Substitutions in a minibinder against a cupin domain-containing protein

The starting design is a helical minibinder of 90 residues that lies against strands and loops of its target, a cupin domain-containing protein. All structures and outcomes described here come from computation, not from experiment.

Target sequence: MKKINEQDLIKKLKAEGFKDVGVYPILPQDFGEHTHEEHTIHIILTGKLIVTDKKGTQKLNPGDRVEFPAGTTHRARGGAKKGSMIIGVKK

Starting binder sequence: NKARIRRRRMRRLFKRLARESLSKKEVVKILRKFFRKNFDPKDKDDKLVLDVLLEMTDDAEKAKSEKELKHLVRMVEIFNKVNYGFTKKD

Co-folded model of the target and the binder:
């Protein structure tokens, strides 16, 4: 894969209809269970994001993408080291 | 408990910030005071979150337009909603 360009990814997400697109840290801690009030997309840039729901556990590495429809409930945590991800929100 | 109360206070904070016409200085002051009051720097997990929230607030202080300020404040809100959840019952 060629180098990841954050600005290119942000531009692509905006073109897909995602809003409030920005880069966020993934803290090395358990975030707990929560419900997404809005439809979100997450693209992992560095580190990892571990998501657990009723279907099981999903380990997301750099380059991986995941979307959570509004109303989705899951547990999330970061890896051992601080990471980063892009988050965008859609109606 | 402490986490549930903090989430409720956070929800009210962002509703206030979205509703009111506040200057950048006012927004930054409110955010810093809120985060320092509601996150314990001696708690290892709180410290990690507090450091990020204060850094994001510092970024908002550097905003050069109202649009940029609103975007950065919205990013702070998203960070909290995604990581610490606002449920309908909070």
């Amino acid at each position: 894969m060629k180098k990841i360009n954050e600005q290119d990814l942000i531009k692509k997400l905006k073109a897909e209809g995602f809003k409030d697109v920005g880069v966020y840290p993934i803290l090395p801690q358990d975030f707990g269970e929560h419900t997404h009030e809005e439809h979100t997309i997450h693209i992992i840039l560095t580190g990892k994001l571990i998501v657990t729901d009723k279907k099981g556990t999903q380990k997301l590495n750099p380059g991986d993408r995941v979307e959570f429809p509004a109303g989705t409930t899951h547990r999330a945590r970061g890896g051992a080291k601080k990471g980063s991800m892009i988050i965008g929100v859609k109606k | 408990n402490k986490a549930r109360i903090r989430r409720r206070r956070m929800r009210r904070l962002f509703k206030r910030l979205a509703r009111e016409s506040l200057s950048k200085k006012e927004v930054v002051k409110i955010l810093r005071k809120f985060f320092r009051k509601n996150f314990d720097p001696k708690d290892k997990d709180d410290k990690l979150v507090l450091d990020v929230l204060l850094e994001m607030t510092d970024d908002a202080e550097k905003a050069k337009s109202e649009k940029e300020l609103k975007h950065l404040v919205r990013m702070v809100e998203i960070f909290n909603k995604v990581n610490y959840g606002f449920t309908k019952k909070d």

The binder's fourth helix supplies most of the interface. Its Met75, Ile78, Phe79 and Val82 cover a largely nonpolar patch that includes target Tyr24, Pro25, Ile87 and Val89, while its Arg74 and Lys81 form salt bridges to acidic loops bearing Asp20, Glu37 and Glu38. The third helix runs along target Tyr24 to Gln29, and the first reaches target Glu37 through Arg11. Every substitution is in the binder, and each variant is built on and compared with the reference, the best design up to that point.

The first variant changes valine 49 to methionine, phenylalanine 79 to leucine and valine 82 to tyrosine. Val49 grazes target Leu27 and Gln29, Phe79 rests on Tyr24 and Pro25, and Val82 sits against His42 and Ile87 with a backbone hydrogen bond to His34. The variant ranks far worse, and no reliable binding pose emerges. Tyrosine may be too large for the recess at 82, or leucine may cover the target's rings poorly.

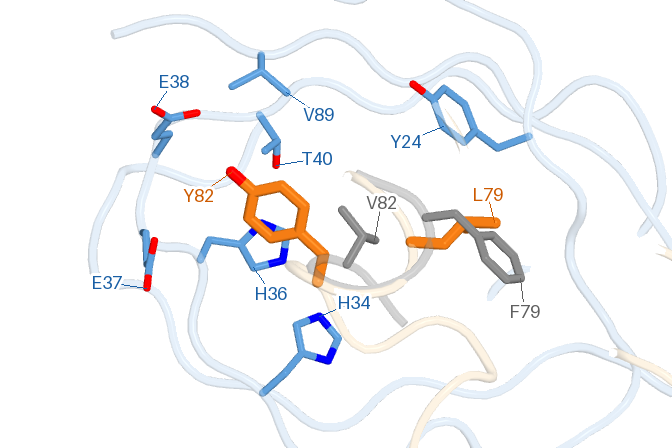
Valine 82 to tyrosine and phenylalanine 79 to leucine near target Tyr24, His34 and His36, with old side chains gray, new ones orange and target residues blue. The close-ups each come from a single predicted structure, whose polar contacts are dashed; the description keeps to bonds found in a majority of the models.

Next come arginine 11 to glycine, at the salt bridge to target Glu37, and phenylalanine 86 to glutamine, at a loop position that brushes target Thr35 and Glu37. Predicted affinity is essentially unchanged. Gly11 makes no lasting contact, Gln86 forms a main-chain hydrogen bond with Thr35, and binder Tyr84 loses its bond to target Gln29. The salt bridge appears dispensable, although gains and losses could be cancelling.

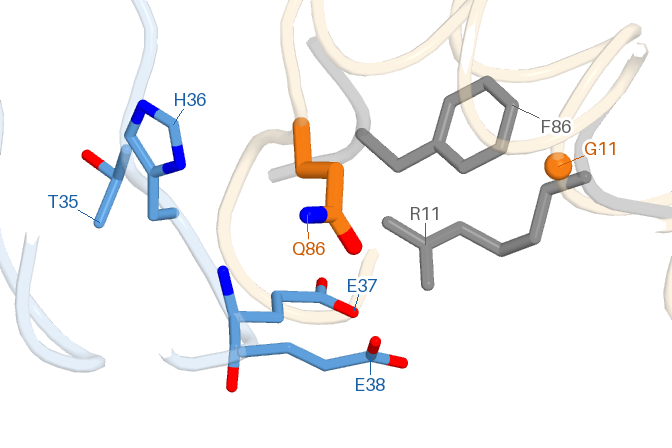
Phenylalanine 86 to glutamine and arginine 11 to glycine, with target Thr35, His36, Glu37 and Glu38.

Another variant combines leucine 48 to isoleucine, isoleucine 78 to phenylalanine and phenylalanine 79 to isoleucine. Leu48 lies on target Pro28, Ile78 on Asp20, Tyr24 and Val89, and Phe79 on Tyr24 and Pro25. It scores far below the reference and cannot be placed with confidence. All three side chains remain hydrophobic, which suggests that shape matters here as well as nonpolar character.

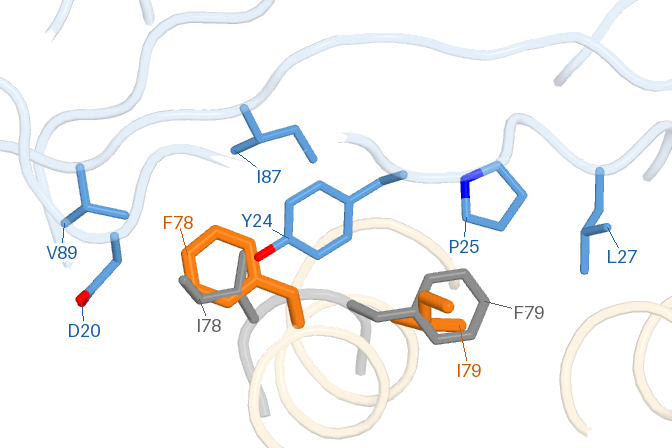
Isoleucine 78 to phenylalanine and phenylalanine 79 to isoleucine, with target Asp20, Tyr24, Pro25 and Val89.

Isoleucine 78 to phenylalanine is then paired with lysine 81 to glutamine and asparagine 83 to aspartate. Beside Ile78 and its contacts around target Tyr24, Lys81 bridges to Glu37 and Glu38, and Asn83 lightly touches Phe31 and His34. Predicted affinity is much lower, with no dependable pose. The ring at 78 may crowd the interface, though the shift toward negative charge near an acidic loop could also contribute.

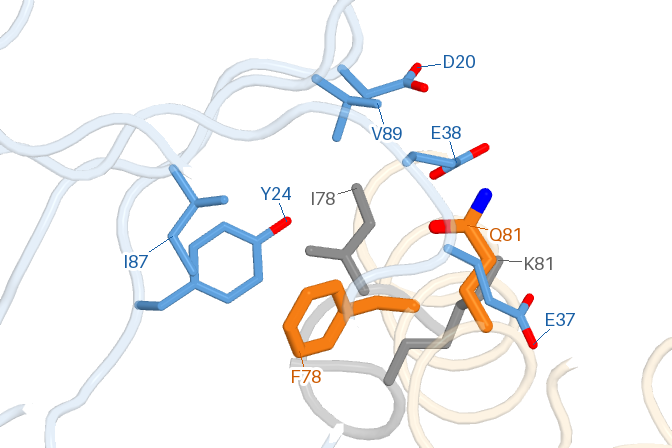
Isoleucine 78 to phenylalanine and lysine 81 to glutamine, laid onto the earlier design's pose, with target Tyr24, Glu37, Glu38 and Val89.

The following variant takes arginine 11 to serine, valine 49 to alanine and isoleucine 78 to tyrosine. These positions meet target Glu37, the edge of Leu27 and Gln29, and the Asp20, Tyr24 and Val89 patch, respectively. It ranks far worse and yields no convincing complex. Since Arg11 has already been removed without evident cost and Val49 is peripheral, the bulky ring at 78 is the leading suspect.

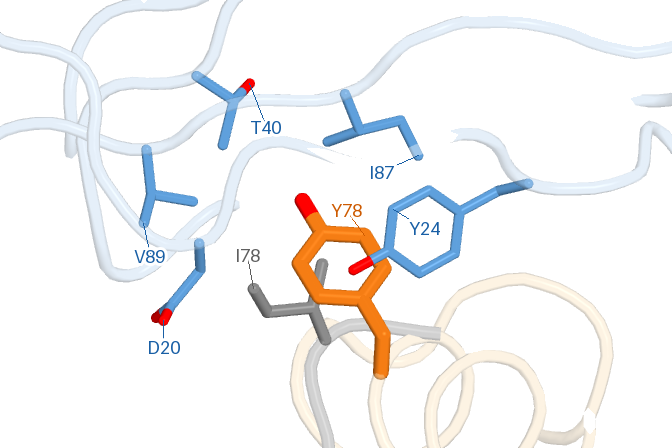
Isoleucine 78 to tyrosine, with target Asp20, Tyr24, Ile87 and Val89.

Histidine 71 to asparagine, phenylalanine 79 to tyrosine and phenylalanine 86 to lysine are tested together. His71 leans on target Asp20, Phe79 covers Tyr24 and Pro25, and Phe86 skims Thr35 and Glu37. The result falls far below the reference, and the binder's placement is uncertain. An added hydroxyl at 79 might be hard to accommodate in a nonpolar contact, but the other substitutions cannot be excluded.

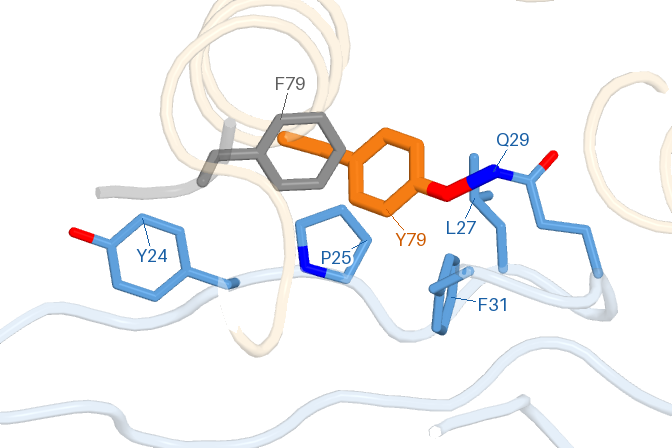
Phenylalanine 79 to tyrosine, with target Tyr24, Pro25, Leu27 and Phe31.

Within the fourth helix, a variant changes methionine 75 to lysine, lysine 81 to methionine and valine 82 to alanine. Met75 lies over target Gly22 and Tyr24, Lys81 pairs with Glu37 and Glu38, and Val82 contacts His34, His42 and Ile87. Predicted affinity is higher, and this becomes the reference. Lys75 keeps the Tyr24 contact and hydrogen-bonds to the backbone of target Val23. Met81 lies along His36, Glu37 and Glu38, and Ala82 makes backbone hydrogen bonds to both His34 and His36. Elsewhere, binder Val49 settles on Leu27, Phe86 bonds to the Thr35 main chain, and Glu77 comes close to the like-charged Glu38. Closer seating of the helix may outweigh the lost salt bridges, but no single substitution can be credited.

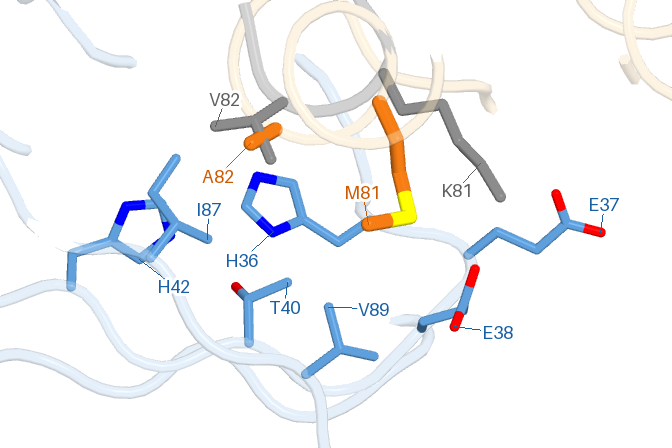
Lysine 81 to methionine and valine 82 to alanine, with target His36, Glu37, Glu38, His42 and Ile87.

On this background, leucine 48 to methionine joins arginine 74 to glutamate and alanine 82 to glycine. Leu48 touches target Pro28, Arg74 bridges to Asp20 and Glu38, and Ala82 bonds to His34 and His36. The variant ranks much worse. Met48 still reaches Pro28, but Glu74 puts a negative charge beside Asp20, and Gly82 only grazes His34. Repulsion and a more flexible helix are plausible causes, even though binder Glu77 is no longer near Glu38.

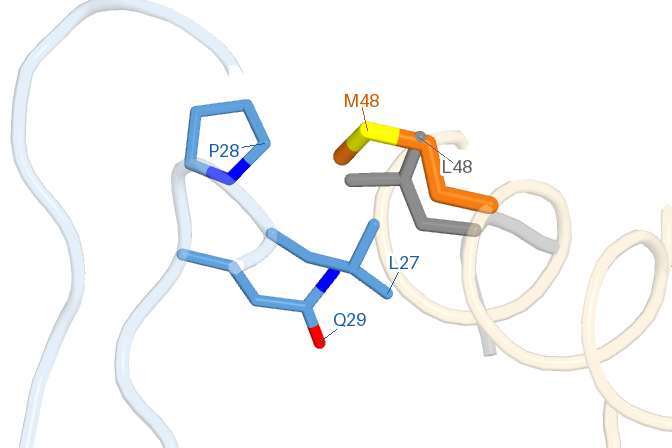
Leucine 48 to methionine, with target Leu27, Pro28 and Gln29.

Valine 52 to leucine and phenylalanine 86 to histidine follow. Val52 sits on target Pro25 and Leu27, while Phe86 rests on Glu37 and shares a main-chain bond with Thr35. This pair scores below the reference. Leu52 keeps the same partners, whereas His86 makes only faint contact with target Gly32 and His34. The longer leucine may fit less well, or the loop may be less favorably placed.

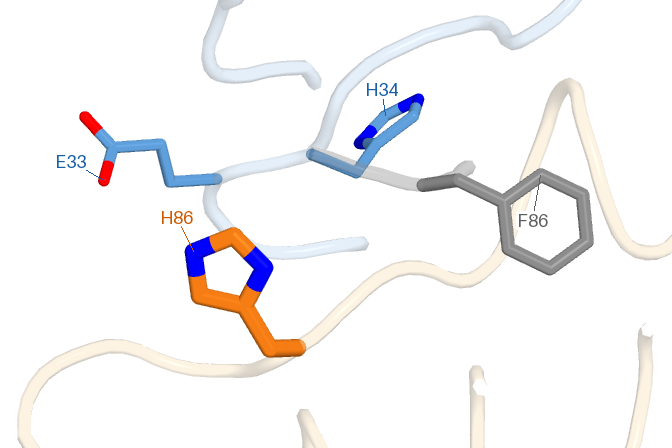
Phenylalanine 86 to histidine, with the old binder laid onto the new pose, beside target Glu33 and His34.

The next pair is valine 49 to alanine, where the valine contacts target Leu27, and phenylalanine 86 to methionine, at the contact with Thr35 and Glu37. It ranks better and is carried forward. Ala49 only skirts Leu27 and Gln29, and Met86 just brushes Thr35 and Glu37, so the contacts do not explain the gain. Alanine's preference for helices may help. Evidently the main-chain bond at 86 is not required.

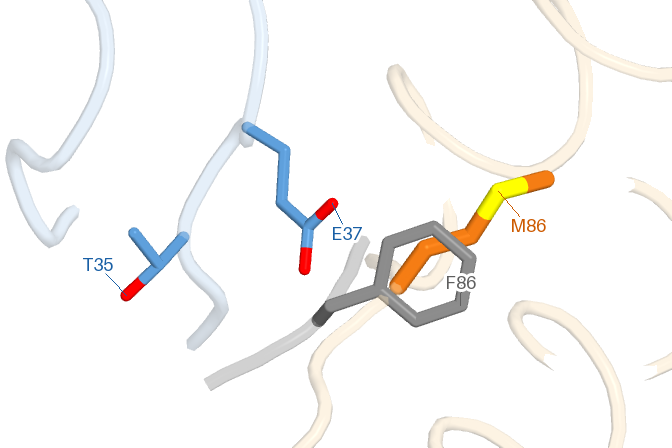
Phenylalanine 86 to methionine, with target Thr35 and Glu37.

Methionine 10 to leucine, at a position with no regular target contact, is combined with alanine 82 to valine, at the backbone bonds to target His34 and His36. The two designs score about the same. Val82 retains those bonds and presses against His36, His42 and Ile87, while binder Arg11 leaves Glu37 and Val52 leaves Leu27. Either small side chain seems to suit position 82, so the earlier gain probably owes more to positions 75 and 81.

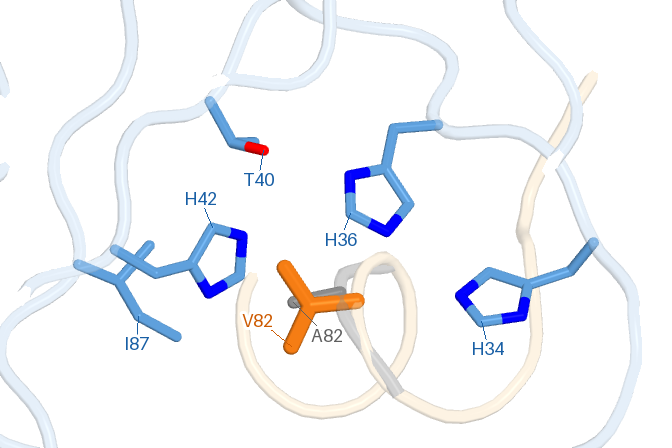
Alanine 82 to valine, with target His34, His36, His42 and Ile87.

A further variant carries leucine 48 to isoleucine and phenylalanine 79 to tryptophan, replacing the side chains on target Pro28 and on Tyr24 and Pro25. Predicted affinity is far lower. Trp79 extends to Leu27 and hydrogen-bonds to the Pro25 backbone, but Ile48 shifts to Leu27 and binder Val52 loses both Pro25 and Leu27. The larger ring may gain its contacts by displacing the third helix, although isoleucine could share the blame.

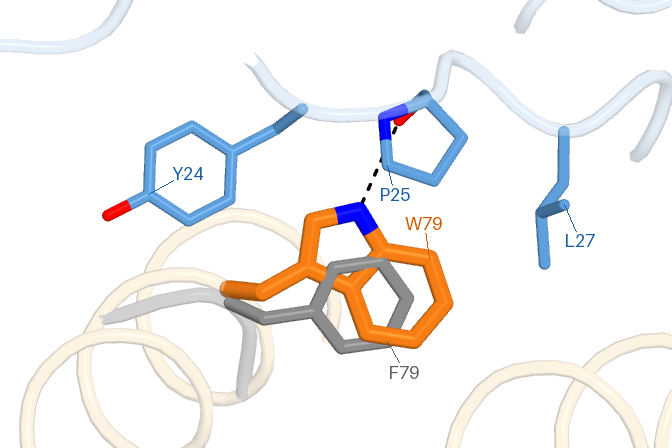
Phenylalanine 79 to tryptophan, with target Tyr24, Pro25 and Leu27.

Lysine 15 to glutamate, threonine 87 to glutamate and lysine 89 to aspartate are introduced together. Neither lysine has a persistent target contact, and binder Thr87 only approaches target Glu37. The variant scores above the reference and replaces it. The new side chains are no more engaged than the old, though binder Met81 now also reaches target Thr40. The effect is probably indirect, perhaps through easing the binder's large excess of positive charge.

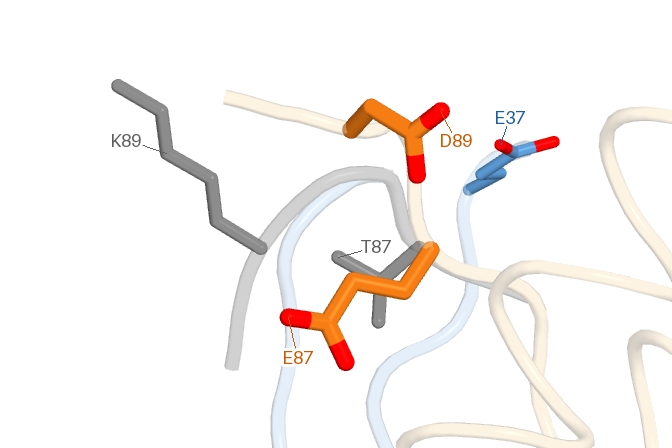
Threonine 87 to glutamate and lysine 89 to aspartate, with target Glu37.

Isoleucine 78 to phenylalanine is next combined with phenylalanine 79 to leucine. Ile78 now lies against target Asp20, Tyr24, Ile87 and Val89, and Phe79 remains on Tyr24 and Pro25. The variant ranks far worse, without a trustworthy pose. Every variant with a ring at 78 has behaved this way, as has every one with an aliphatic residue at 79, so the aromatic and aliphatic roles do not appear interchangeable.

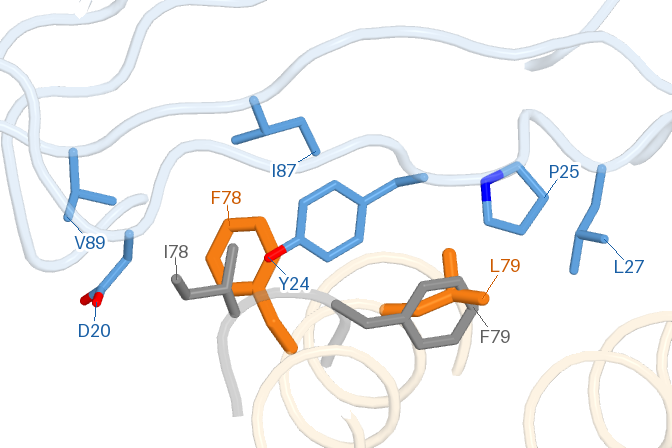
Isoleucine 78 to phenylalanine and phenylalanine 79 to leucine, with target Tyr24, Pro25, Ile87 and Val89.

Another set comprises alanine 18 to serine, lysine 75 to arginine and tyrosine 84 to phenylalanine. Ala18 has no stable target partner, Lys75 engages the Val23 backbone and Tyr24, and Tyr84 hydrogen-bonds to Gln29 while resting on Phe31. Predicted affinity is lower. Ser18 stays uninvolved and Arg75 reproduces the lysine's contacts, but Phe84 only grazes target Phe31 and His34. Binder Val52, Met81 and Asn83 also lose their holds on Pro25, Thr40 and His34, respectively. The missing hydroxyl at 84 is a plausible cause, though it is not tested alone.

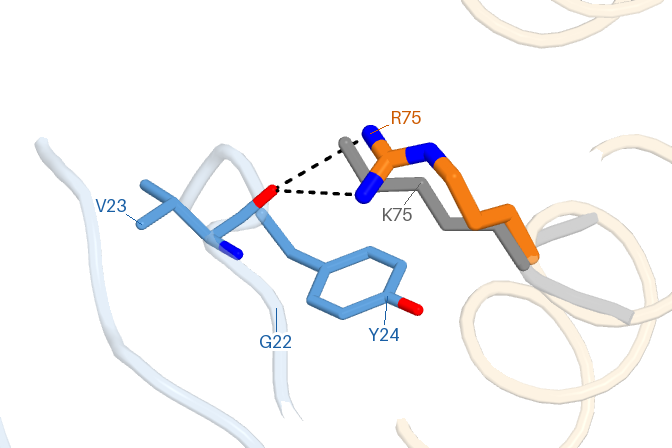
Lysine 75 to arginine, with target Gly22, Val23 and Tyr24.

Alanine 49 to tyrosine accompanies arginine 74 to leucine and lysine 75 to asparagine. Ala49 is at the margin of target Leu27 and Gln29, Arg74 pairs with Asp20 and Glu38, and Lys75 meets Val23 and Tyr24. This combination scores far below the reference, and the model settles on no credible pose. Leucine cannot form the salt bridges, asparagine may be too short to reach Val23, and tyrosine may crowd position 49.

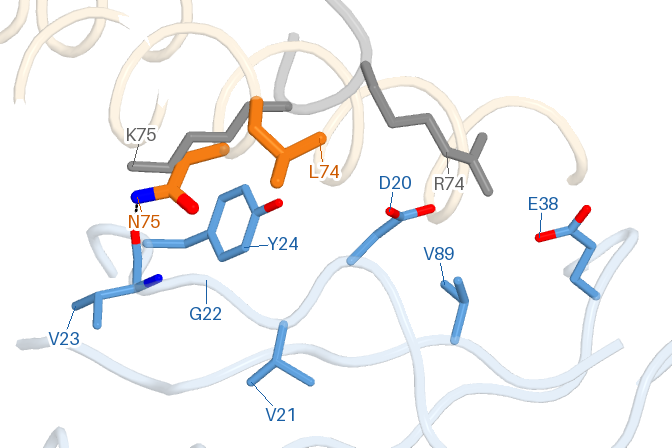
Lysine 75 to asparagine and arginine 74 to leucine, with target Asp20, Val23, Tyr24 and Glu38.

Arginine 7 to lysine and leucine 48 to arginine are tried with phenylalanine 79 to tryptophan. Arg7 makes glancing contact with target Glu33, Leu48 lies on Pro28, and Phe79 covers Tyr24 and Pro25. The variant ranks worse. Lys7 bonds to the Glu33 backbone, Arg48 stays on Pro28, and Trp79 again adds Leu27 and the Pro25 backbone bond. Binder Met81, however, trades His36 and Thr40 for Glu37. Both tryptophan variants lose contacts elsewhere, suggesting that the ring disturbs the fit, but both also alter Leu48.

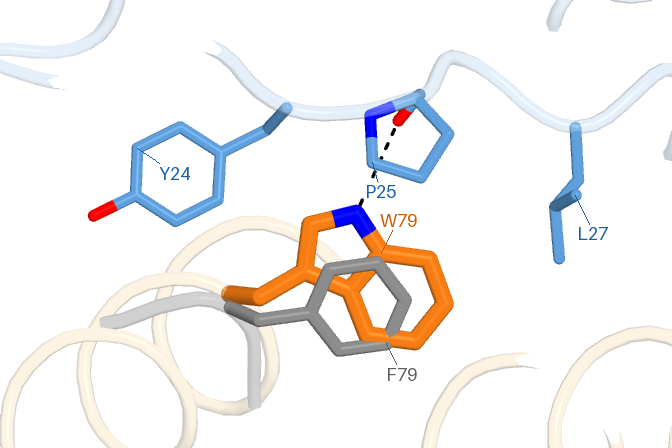
Phenylalanine 79 to tryptophan, beside target Tyr24, Pro25 and Leu27.

Arginine 11 to histidine is paired with asparagine 83 to serine. Arg11 forms its salt bridge with target Glu37, and Asn83 touches Phe31 and makes a backbone hydrogen bond to His34. Predicted affinity is about level, and the reference is retained. His11 scarcely reaches Glu37, Ser83 keeps only the Phe31 contact, and binder Met81 loses Thr40. These interactions appear to contribute little.

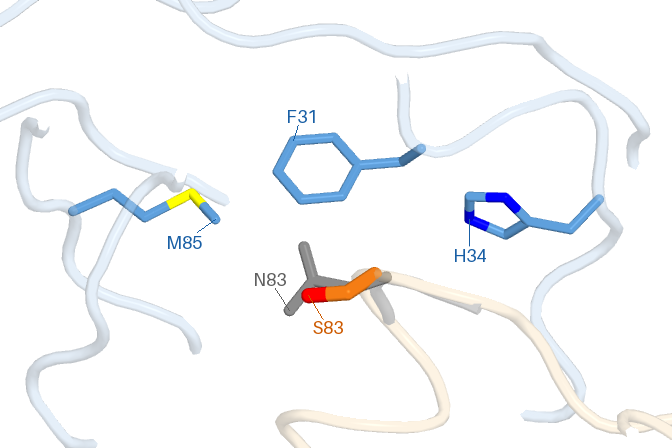
Asparagine 83 to serine, with target Phe31, His34 and Met85.

The best design overall is the variant that introduces Glu15, Glu87 and Asp89 and inherits Ala49, Lys75, Met81, Ala82 and Met86. It ranks far better than the starting design, and its interface is predicted with confidence.

Final binder sequence: NKARIRRRRMRRLFERLARESLSKKEVVKILRKFFRKNFDPKDKDDKLALDVLLEMTDDAEKAKSEKELKHLVRKVEIFNMANYGMEKDD

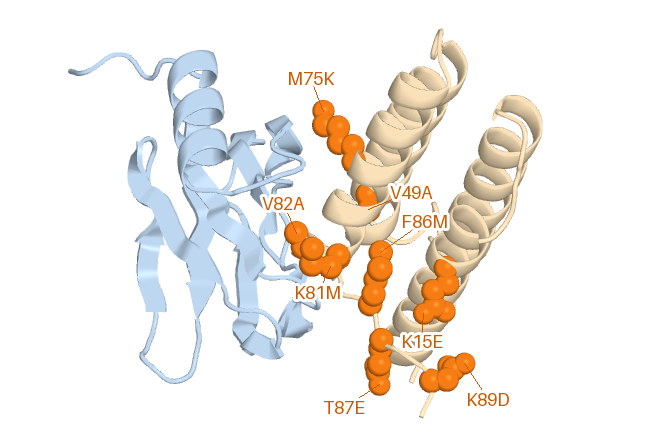
The whole final complex, with the target pale blue, the binder pale orange and the side chains that differ from the start as orange spheres.

Because substitutions are tested in groups, preferences at single positions remain inferences. For this target, the predictions favor a helix with isoleucine at 78 and phenylalanine at 79, fitted to target Tyr24, Pro25, Ile87 and Val89. Around this core they favor arginine at 74 for Asp20 and Glu38, lysine at 75 for the Val23 backbone, methionine at 81 along His36 and Thr40, alanine or valine at 82 near His34, and tyrosine at 84 for Gln29 and Phe31. Binder Leu48 and Val52 supply modestly sized nonpolar contacts to target Pro25, Leu27 and Pro28. Binder positions 11 and 83 appear permissive, and acidic residues at 15, 87 and 89 are favored as a group. The predictions argue against rings at 78, any of the tested replacements for Phe79, loss of the positive charge at 74, and glycine or tyrosine at 82. Extra contacts at one position are not expected to help when they come at the cost of the neighboring fit.